Biochemist: The target is an N-acetyltransferase from Chloroflexota, possibly just one domain of it: MGLLLHQQLETDRTLVTPLASEIAQGMIDRDGTLLEKESRLRFPQPFQVPPMMDDFLPAVIQRLQYQPEQVGWWDWLFFDKATRNVLGSIGVGGPPDEAGGVGMAYSVYSHYENQGYTKEAALAVTDWILARSRCE

The starting design is a 68-residue minibinder: PPPRDGDFYVFFRAPDGDRHVLEVRAPDPDEARAEARRQAAEEDLDDLRIAGVVELDDDEGTLHVILD

Computed backbone of the complex, before any changes:
């Protein structure tokens, strides 16, 4: 049975999807073969977790188990539309604070740096944030 | 050193839900909104509401979104 991805945002070159718990667990397990089989995404060979994401993986799983309605307010993956190569991740710092602010961090595998992928994906996630009619 | 212009994206929302994004340089988010409104007016988009402003921080690899 293949892993189901959450809703996807589409950009010119990428698809951007909230990190599913099963994908996060596969990354913890370093099981790149199973991840690729189940998600149909391609990861670096040998398998490498997206930069800066590794420390957050257990927390993502717990957050989604206990608060599944917060999908999208934490980690996202983005991947090339044509090749399905995972390019990197977008980390969102939770729902808006009292001032309406949302922090985000991005990382990209070094191979894909300086090609505008992170900007493209981050703007899509921003658009998703802004489309919600209520501040959360 | 004196403040420098930063890079911002200003997101507009039309009444029908369509969105427009303008990239501007400004010293802070309020000036970024003002510059984006000036550019929008030149394109006959002056009825659009600003939905939010994004400040980029390339040095830290972060973005800060402010919902309007």
């Amino acid at each position: 049975m293949g892993l189901l991805l959450h809703q996807q945002l589409e950009t010119d070159r990428t698809l951007v999807t909230p990190l599913a718990s099963e994908i996060a667990q596969g990354m913890i397990d370093r099981d790149g073969t199973l991840l690729e089989k189940e998600s149909r995404l391609r990861f670096p060979q040998p398998f490498q977790v997206p930069p800066m994401m590794d420390d957050f993986l257990p927390a993502v799983i717990q957050r989604l188990q206990y608060q599944p309605e917060q999908v999208g307010w934490w980690d996202w993956l983005f991947f090339d539309k044509a090749t399905r190569n995972v390019l990197g991740s977008i980390g969102v710092g939770g729902p808006p604070d009292e001032a309406g602010g949302v922090g985000m961090a991005y990382s990209v595998y070094s191979h894909y740096e300086n090609q505008g992928y992170t900007k493209e994906a981050a703007l899509a996630v921003t658009d998703w944030i802004l489309a919600r009619s209520r501040c959360e | 050193p004196p403040p420098r212009d930063g890079d911002f994206y200003v997101f507009f929302r039309a009444p029908d839900g369509d969105r427009h994004v303008l990239e501007v340089r400004a010293p802070d988010p309020d000036e970024a909104r003002a510059e984006a409104r000036r550019q929008a007016a030149e394109e006959d988009l002056d009825d659009l509401r600003i939905a939010g402003v994004v400040e980029l921080d390339d040095d830290e690899g972060t973005l800060h979104v402010i919902l309007d």

Where does it sit?

Structural biologist: Its fourth strand pairs with the target strand spanning Gly100 to Tyr106, and its sheet faces a target helix bearing Lys119, Ala122, Leu123, Thr126, Asp127 and Leu130. Residues we name from 96 upward are the target's; the rest are the binder's. All structures and binding effects here are inferred by computation, not measured.

Biochemist: With that design as the reference, what do p.Glu23Leu and p.Leu63Phe do?

Structural biologist: They are predicted to impair binding. In the reference, Glu23 grazes target Lys119, while Leu63 rests against Met104 and Ala122. The mutant cannot be placed reliably, so contacts offer no explanation.

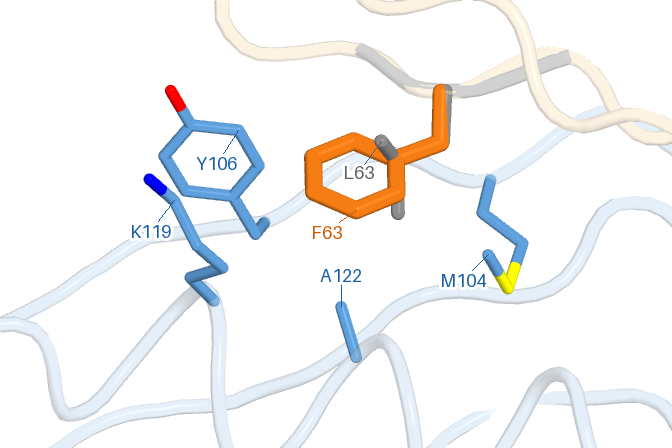
Binder p.Leu63Phe near target Met104, Tyr106, Lys119 and Ala122, with the old side chain gray, the new orange and target residues blue. Dashes in these pictures mark polar contacts in a single prediction; the text counts only contacts that most of the models share.

Biochemist: What about p.Leu63Phe with p.Arg13His?

Structural biologist: Predicted binding is about the same. Phe63 keeps the backbone pairing and also reaches Tyr106 and Lys119, while His13, on the first strand, loses arginine's hydrogen bond to the Leu130 backbone. These effects may cancel, and the result casts suspicion on Leu23 in the previous mutant.

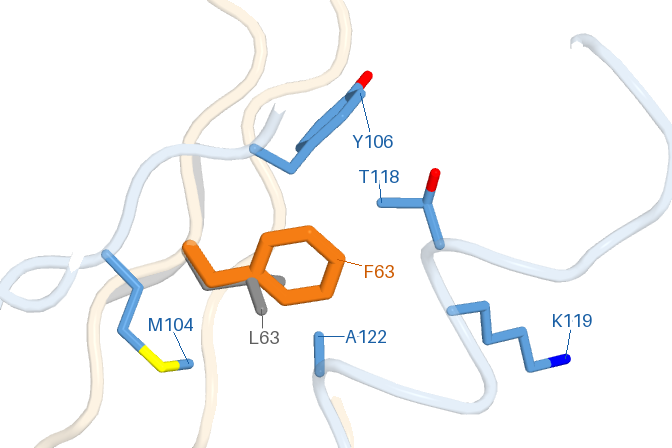
Binder p.Leu63Phe among target Met104, Tyr106, Thr118, Lys119 and Ala122.

Biochemist: And p.Ile66Gln with p.Asp68Val?

Structural biologist: The modelled interaction gets stronger. On the fourth strand, Ile66 only brushes target Ala99 and Gly100, whereas glutamine's amide hydrogen-bonds to their backbone. That plausibly explains the gain, since terminal residue 68 makes no lasting contact either way, but neither mutation is isolated. Both enter the reference.

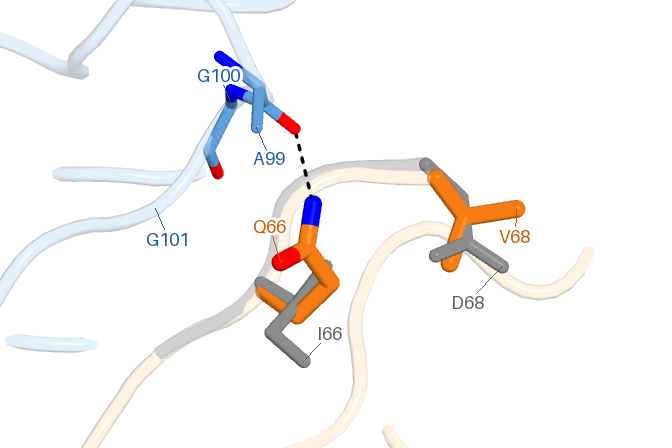
Binder p.Ile66Gln and p.Asp68Val with target Ala99, Gly100 and Gly101.

Biochemist: How does p.Leu56Trp fare?

Structural biologist: This mutant is expected to be a stronger binder and becomes the reference. Leu56, on the third strand, has no consistent partner. Tryptophan hydrogen-bonds to target Tyr106 and lies against it, Lys119 and Ala122. Its large indole ring apparently bridges the target's strand and helix.

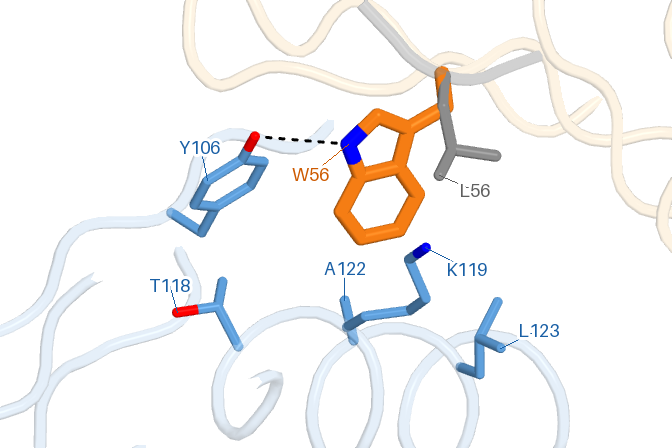
Binder p.Leu56Trp beside target Tyr106, Lys119 and Ala122.

Biochemist: What happens with p.Gly61Asp and p.Gln66Val?

Structural biologist: The modelled interaction weakens. Asp61 retains the fourth strand's backbone bond to Tyr106 and adds packing there. Val66, however, cannot make glutamine's side-chain hydrogen bonds, and binder Leu67 stops packing against Gly100. Those losses are a likely cause, though the new charge could contribute.

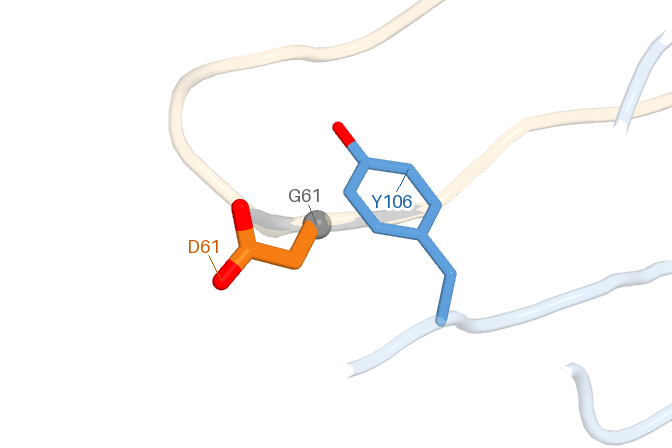
Binder p.Gly61Asp next to target Tyr106.

Biochemist: And p.Phe11Trp?

Structural biologist: It is predicted to impair binding. Phe11, on the first strand, covers target Leu123, Thr126, Asp127 and Leu130. Tryptophan keeps these partners and even hydrogen-bonds to Asp127, so the contacts don't explain the decline. Perhaps the larger ring fits less comfortably.

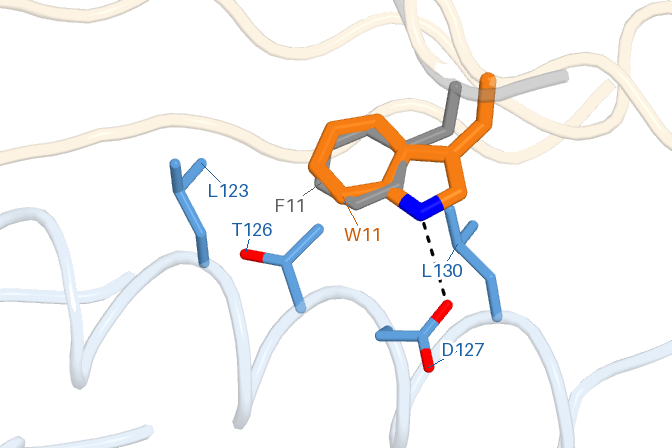
Binder p.Phe11Trp facing target Leu123, Thr126, Asp127 and Leu130.

Biochemist: What of p.Trp56Leu with p.His64Leu?

Structural biologist: The modelled interaction gets far weaker. Leu56 still touches Tyr106 and the helix, and Leu64 sits more snugly than histidine against Gly101 and Val102. But target Tyr106 loses hydrogen bonds from Trp56 and Asp58, and Leu63 leaves Ala122. Extra packing and a new bond from the Asp57 backbone to Tyr106 seemingly cannot compensate.

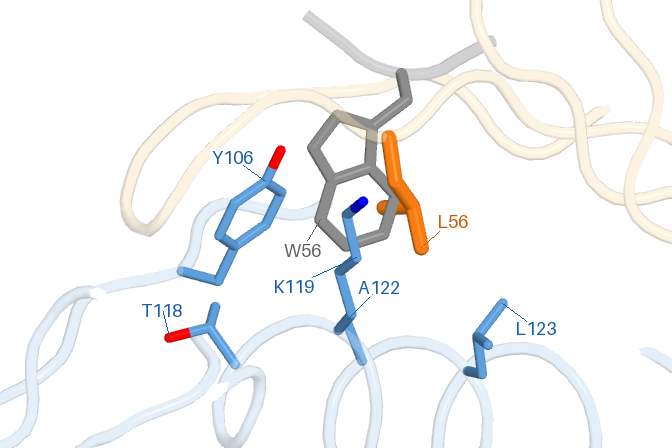
Binder p.Trp56Leu near target Tyr106, Lys119, Ala122 and Leu123.

Biochemist: What does p.Gly61Asn do?

Structural biologist: Expected binding is essentially unchanged. Asparagine preserves glycine's backbone bond to Tyr106 and adds packing that appears to bring little. The reference keeps glycine.

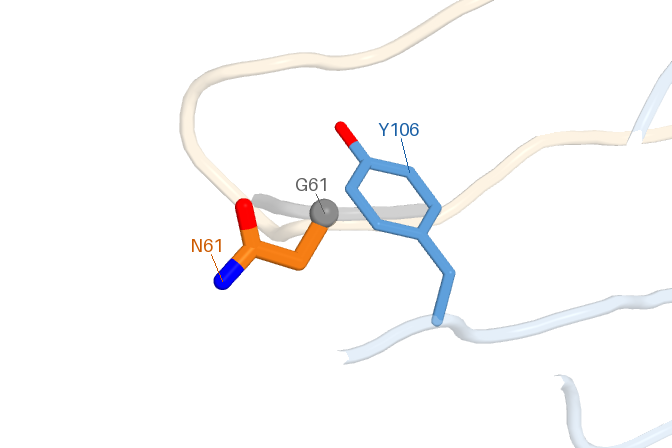
Binder p.Gly61Asn beside target Tyr106.

Biochemist: And p.Phe11Glu?

Structural biologist: This is expected to be a much weaker binder. Of phenylalanine's broad contact with the helix, only packing against Leu130 remains, and the new carboxylate lies near target Asp127. Lost hydrophobic cover and charge repulsion probably both matter.

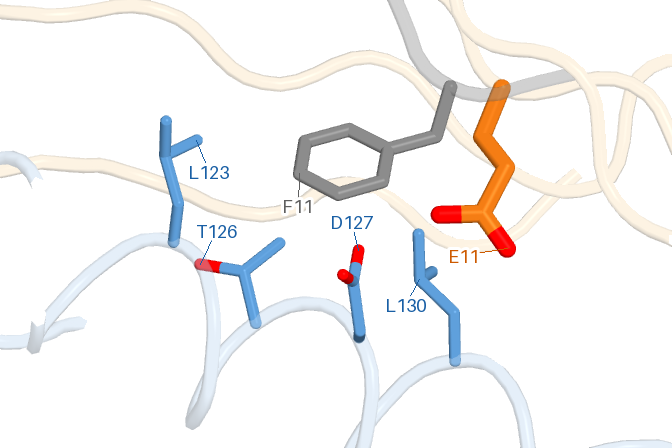
Binder p.Phe11Glu with target Leu123, Thr126, Asp127 and Leu130.

Biochemist: How about p.Leu63Val with p.Gln66Leu?

Structural biologist: Together they are predicted to impair binding severely. The shorter Val63 stays paired with Met104 but misses Ala122, and Leu66 forfeits the hydrogen bonds to Ala99 and Gly100. Binder Thr62 and Leu67 also lose packing against Ala105 and Gly100, respectively, suggesting a looser fit along the strand.

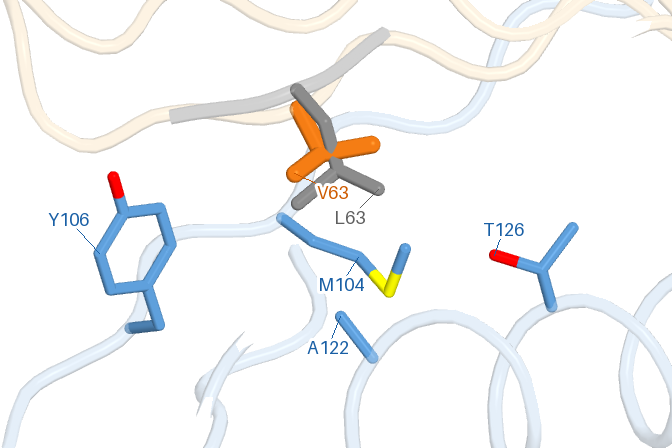
Binder p.Leu63Val among target Met104, Tyr106, Ala122 and Thr126.

Biochemist: And p.Ala51Ser with p.Val54Glu?

Structural biologist: A far weaker binder is expected. In the reference, these third-strand residues lightly touch target Leu130 and Thr126, respectively. Polar replacements may suit this largely hydrophobic surface poorly, but without a dependable model of the mutant complex, that is conjecture.

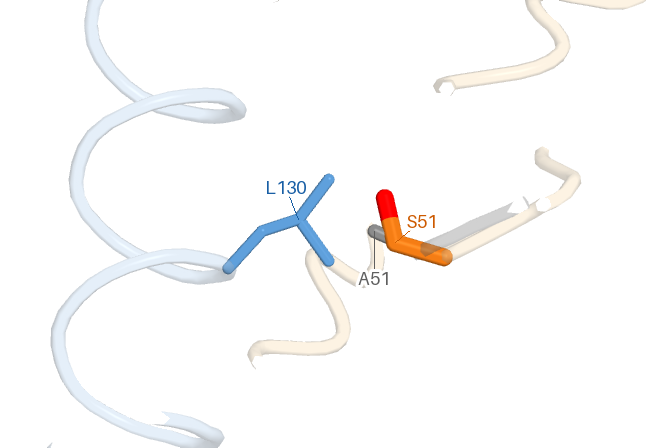
Binder p.Ala51Ser near target Leu130, with the mutant laid onto the reference pose.

Biochemist: What about p.Trp56Leu with p.Gly61Asn?

Structural biologist: The modelled interaction gets weaker. Asn61 still pairs with Tyr106, but Leu56 maintains none of tryptophan's contacts, and Leu63 loses Ala122. Since p.Gly61Asn alone is roughly neutral, the missing indole is the likely cause.

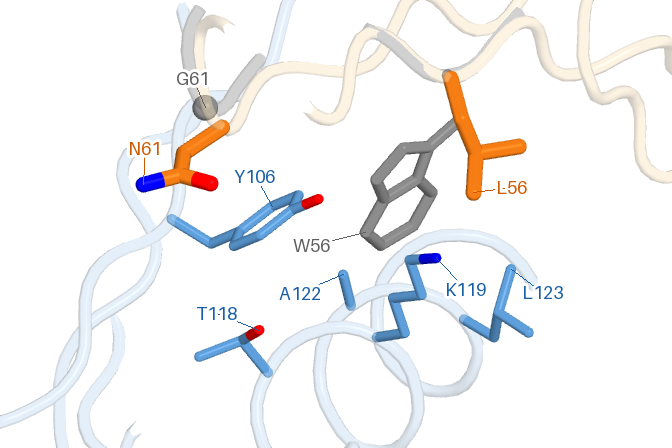
Binder p.Trp56Leu and p.Gly61Asn with target Tyr106, Lys119 and Ala122.

Biochemist: What follows from p.Tyr9Ile and p.Leu63Ile?

Structural biologist: They are predicted to impair binding. On the first strand, Ile9 keeps Leu123 but loses tyrosine's hydrogen bond and packing with Lys119. Ile63, branching nearer the backbone, misses Ala122, and Thr62 leaves Ala105. Binder Glu23 gains a salt bridge to Lys119, apparently too little to offset this. Either mutation could be responsible.

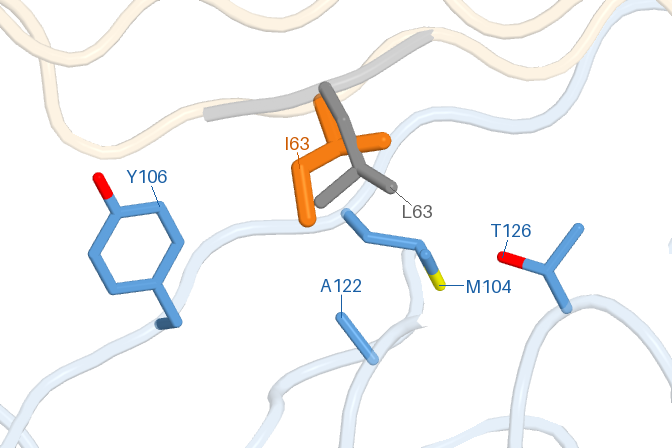
Binder p.Leu63Ile near target Met104, Tyr106, Ala122 and Thr126.

Biochemist: And p.Arg19Val with p.Trp56Leu?

Structural biologist: The modelled interaction becomes much weaker. The mutations remove both the second-strand arginine that forms a salt bridge with target Asp127 and the indole that meets Tyr106. No trustworthy placement emerges, so their shares are unclear.

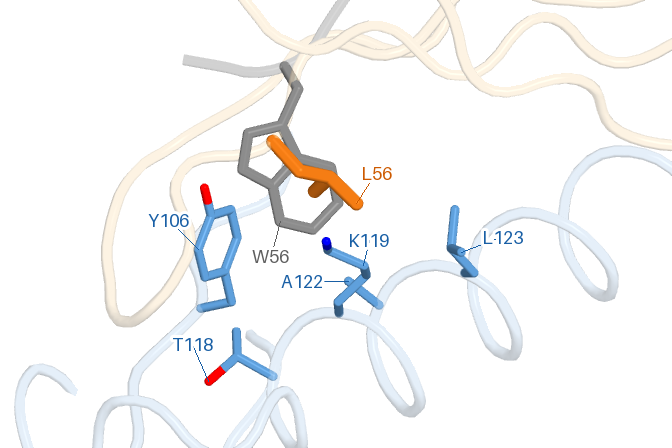
Binder p.Trp56Leu with target Tyr106, Thr118, Lys119, Ala122 and Leu123.

Biochemist: How do p.Arg19Phe and p.Asp58Glu fare?

Structural biologist: They are predicted to improve binding, and both join the reference. Phe19 gives up the salt bridge but lies across Asp127, Leu130 and Ala131. In a binder loop, Glu58 loses aspartate's hydrogen bond to Tyr106, while elsewhere Glu23 gains a salt bridge to Lys119. Wider hydrophobic coverage may outweigh the losses, though neither mutation can be credited alone.

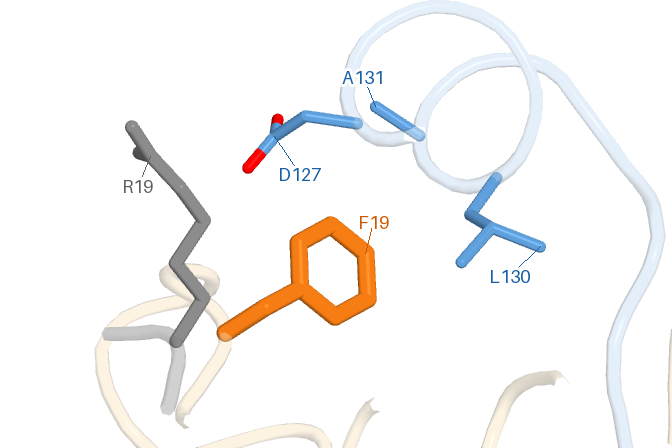
Binder p.Arg19Phe beside target Asp127, Leu130 and Ala131.

Biochemist: What about p.Thr62Ile with p.Leu67Glu?

Structural biologist: This mutant is expected to be a weaker binder. Leu67 pairs with the Gly100 backbone and nestles among Pro96, Leu130, Ser133 and Cys135; glutamate merely skims Arg134. Ile62 loses Ala105, and the binder shifts: Gly61 now pairs with Met104, and Asp59 takes over Tyr106. The Trp56 hydrogen bond and Glu23 salt bridge disappear. Charging a hydrophobic anchor may let the strand slip, although Ile62 could contribute.

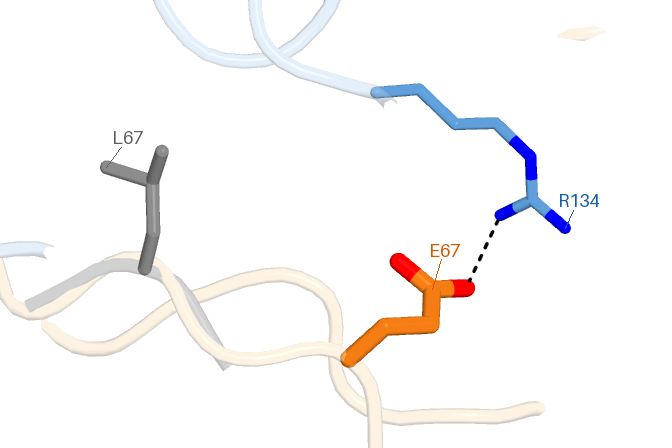
Binder p.Leu67Glu near target Arg134, with the old binder laid onto the new pose.

Biochemist: Which design comes out best?

Structural biologist: The one carrying p.Arg19Phe, p.Leu56Trp, p.Asp58Glu, p.Ile66Gln and p.Asp68Val. It is expected to be a far stronger binder than the start, and its interface is confidently predicted.

Its sequence is: PPPRDGDFYVFFRAPDGDFHVLEVRAPDPDEARAEARRQAAEEDLDDLRIAGVVEWDEDEGTLHVQLV

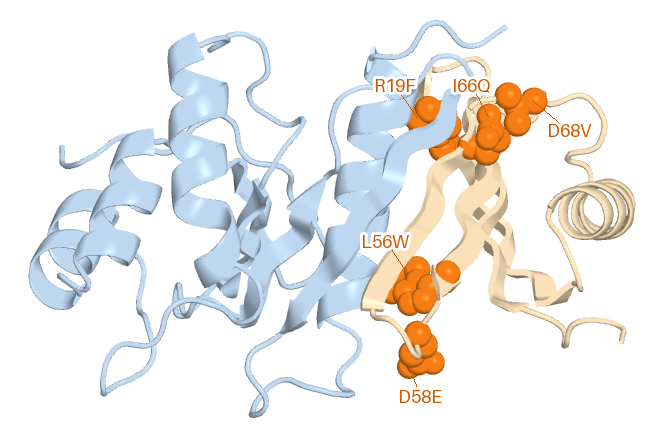
The whole final complex, with the target pale blue, the binder pale orange and side chains differing from the start as orange spheres.

Biochemist: So what does this target want from a binder?

Structural biologist: The predictions favor a strand whose residues 61, 63, 65 and 67 pair with the backbone of target Tyr106, Met104, Val102 and Gly100. Leucine suits 63, reaching Ala122, and 67, filling a hydrophobic niche. Trp56, spanning the target's strand and helix, is the best-isolated gain. Against the helix, the models favor phenylalanine at 11 and, judging from paired mutations, Tyr9 and Phe19, with Glu23 opposite Lys119. They also favor a hydrogen-bonding glutamine at 66.

They argue against glutamate or tryptophan at 11 and leucine at 56. Less certainly, because the mutations come in pairs, they disfavor valine or isoleucine at 63, aliphatic side chains at 66, and glutamate at 54 or 67.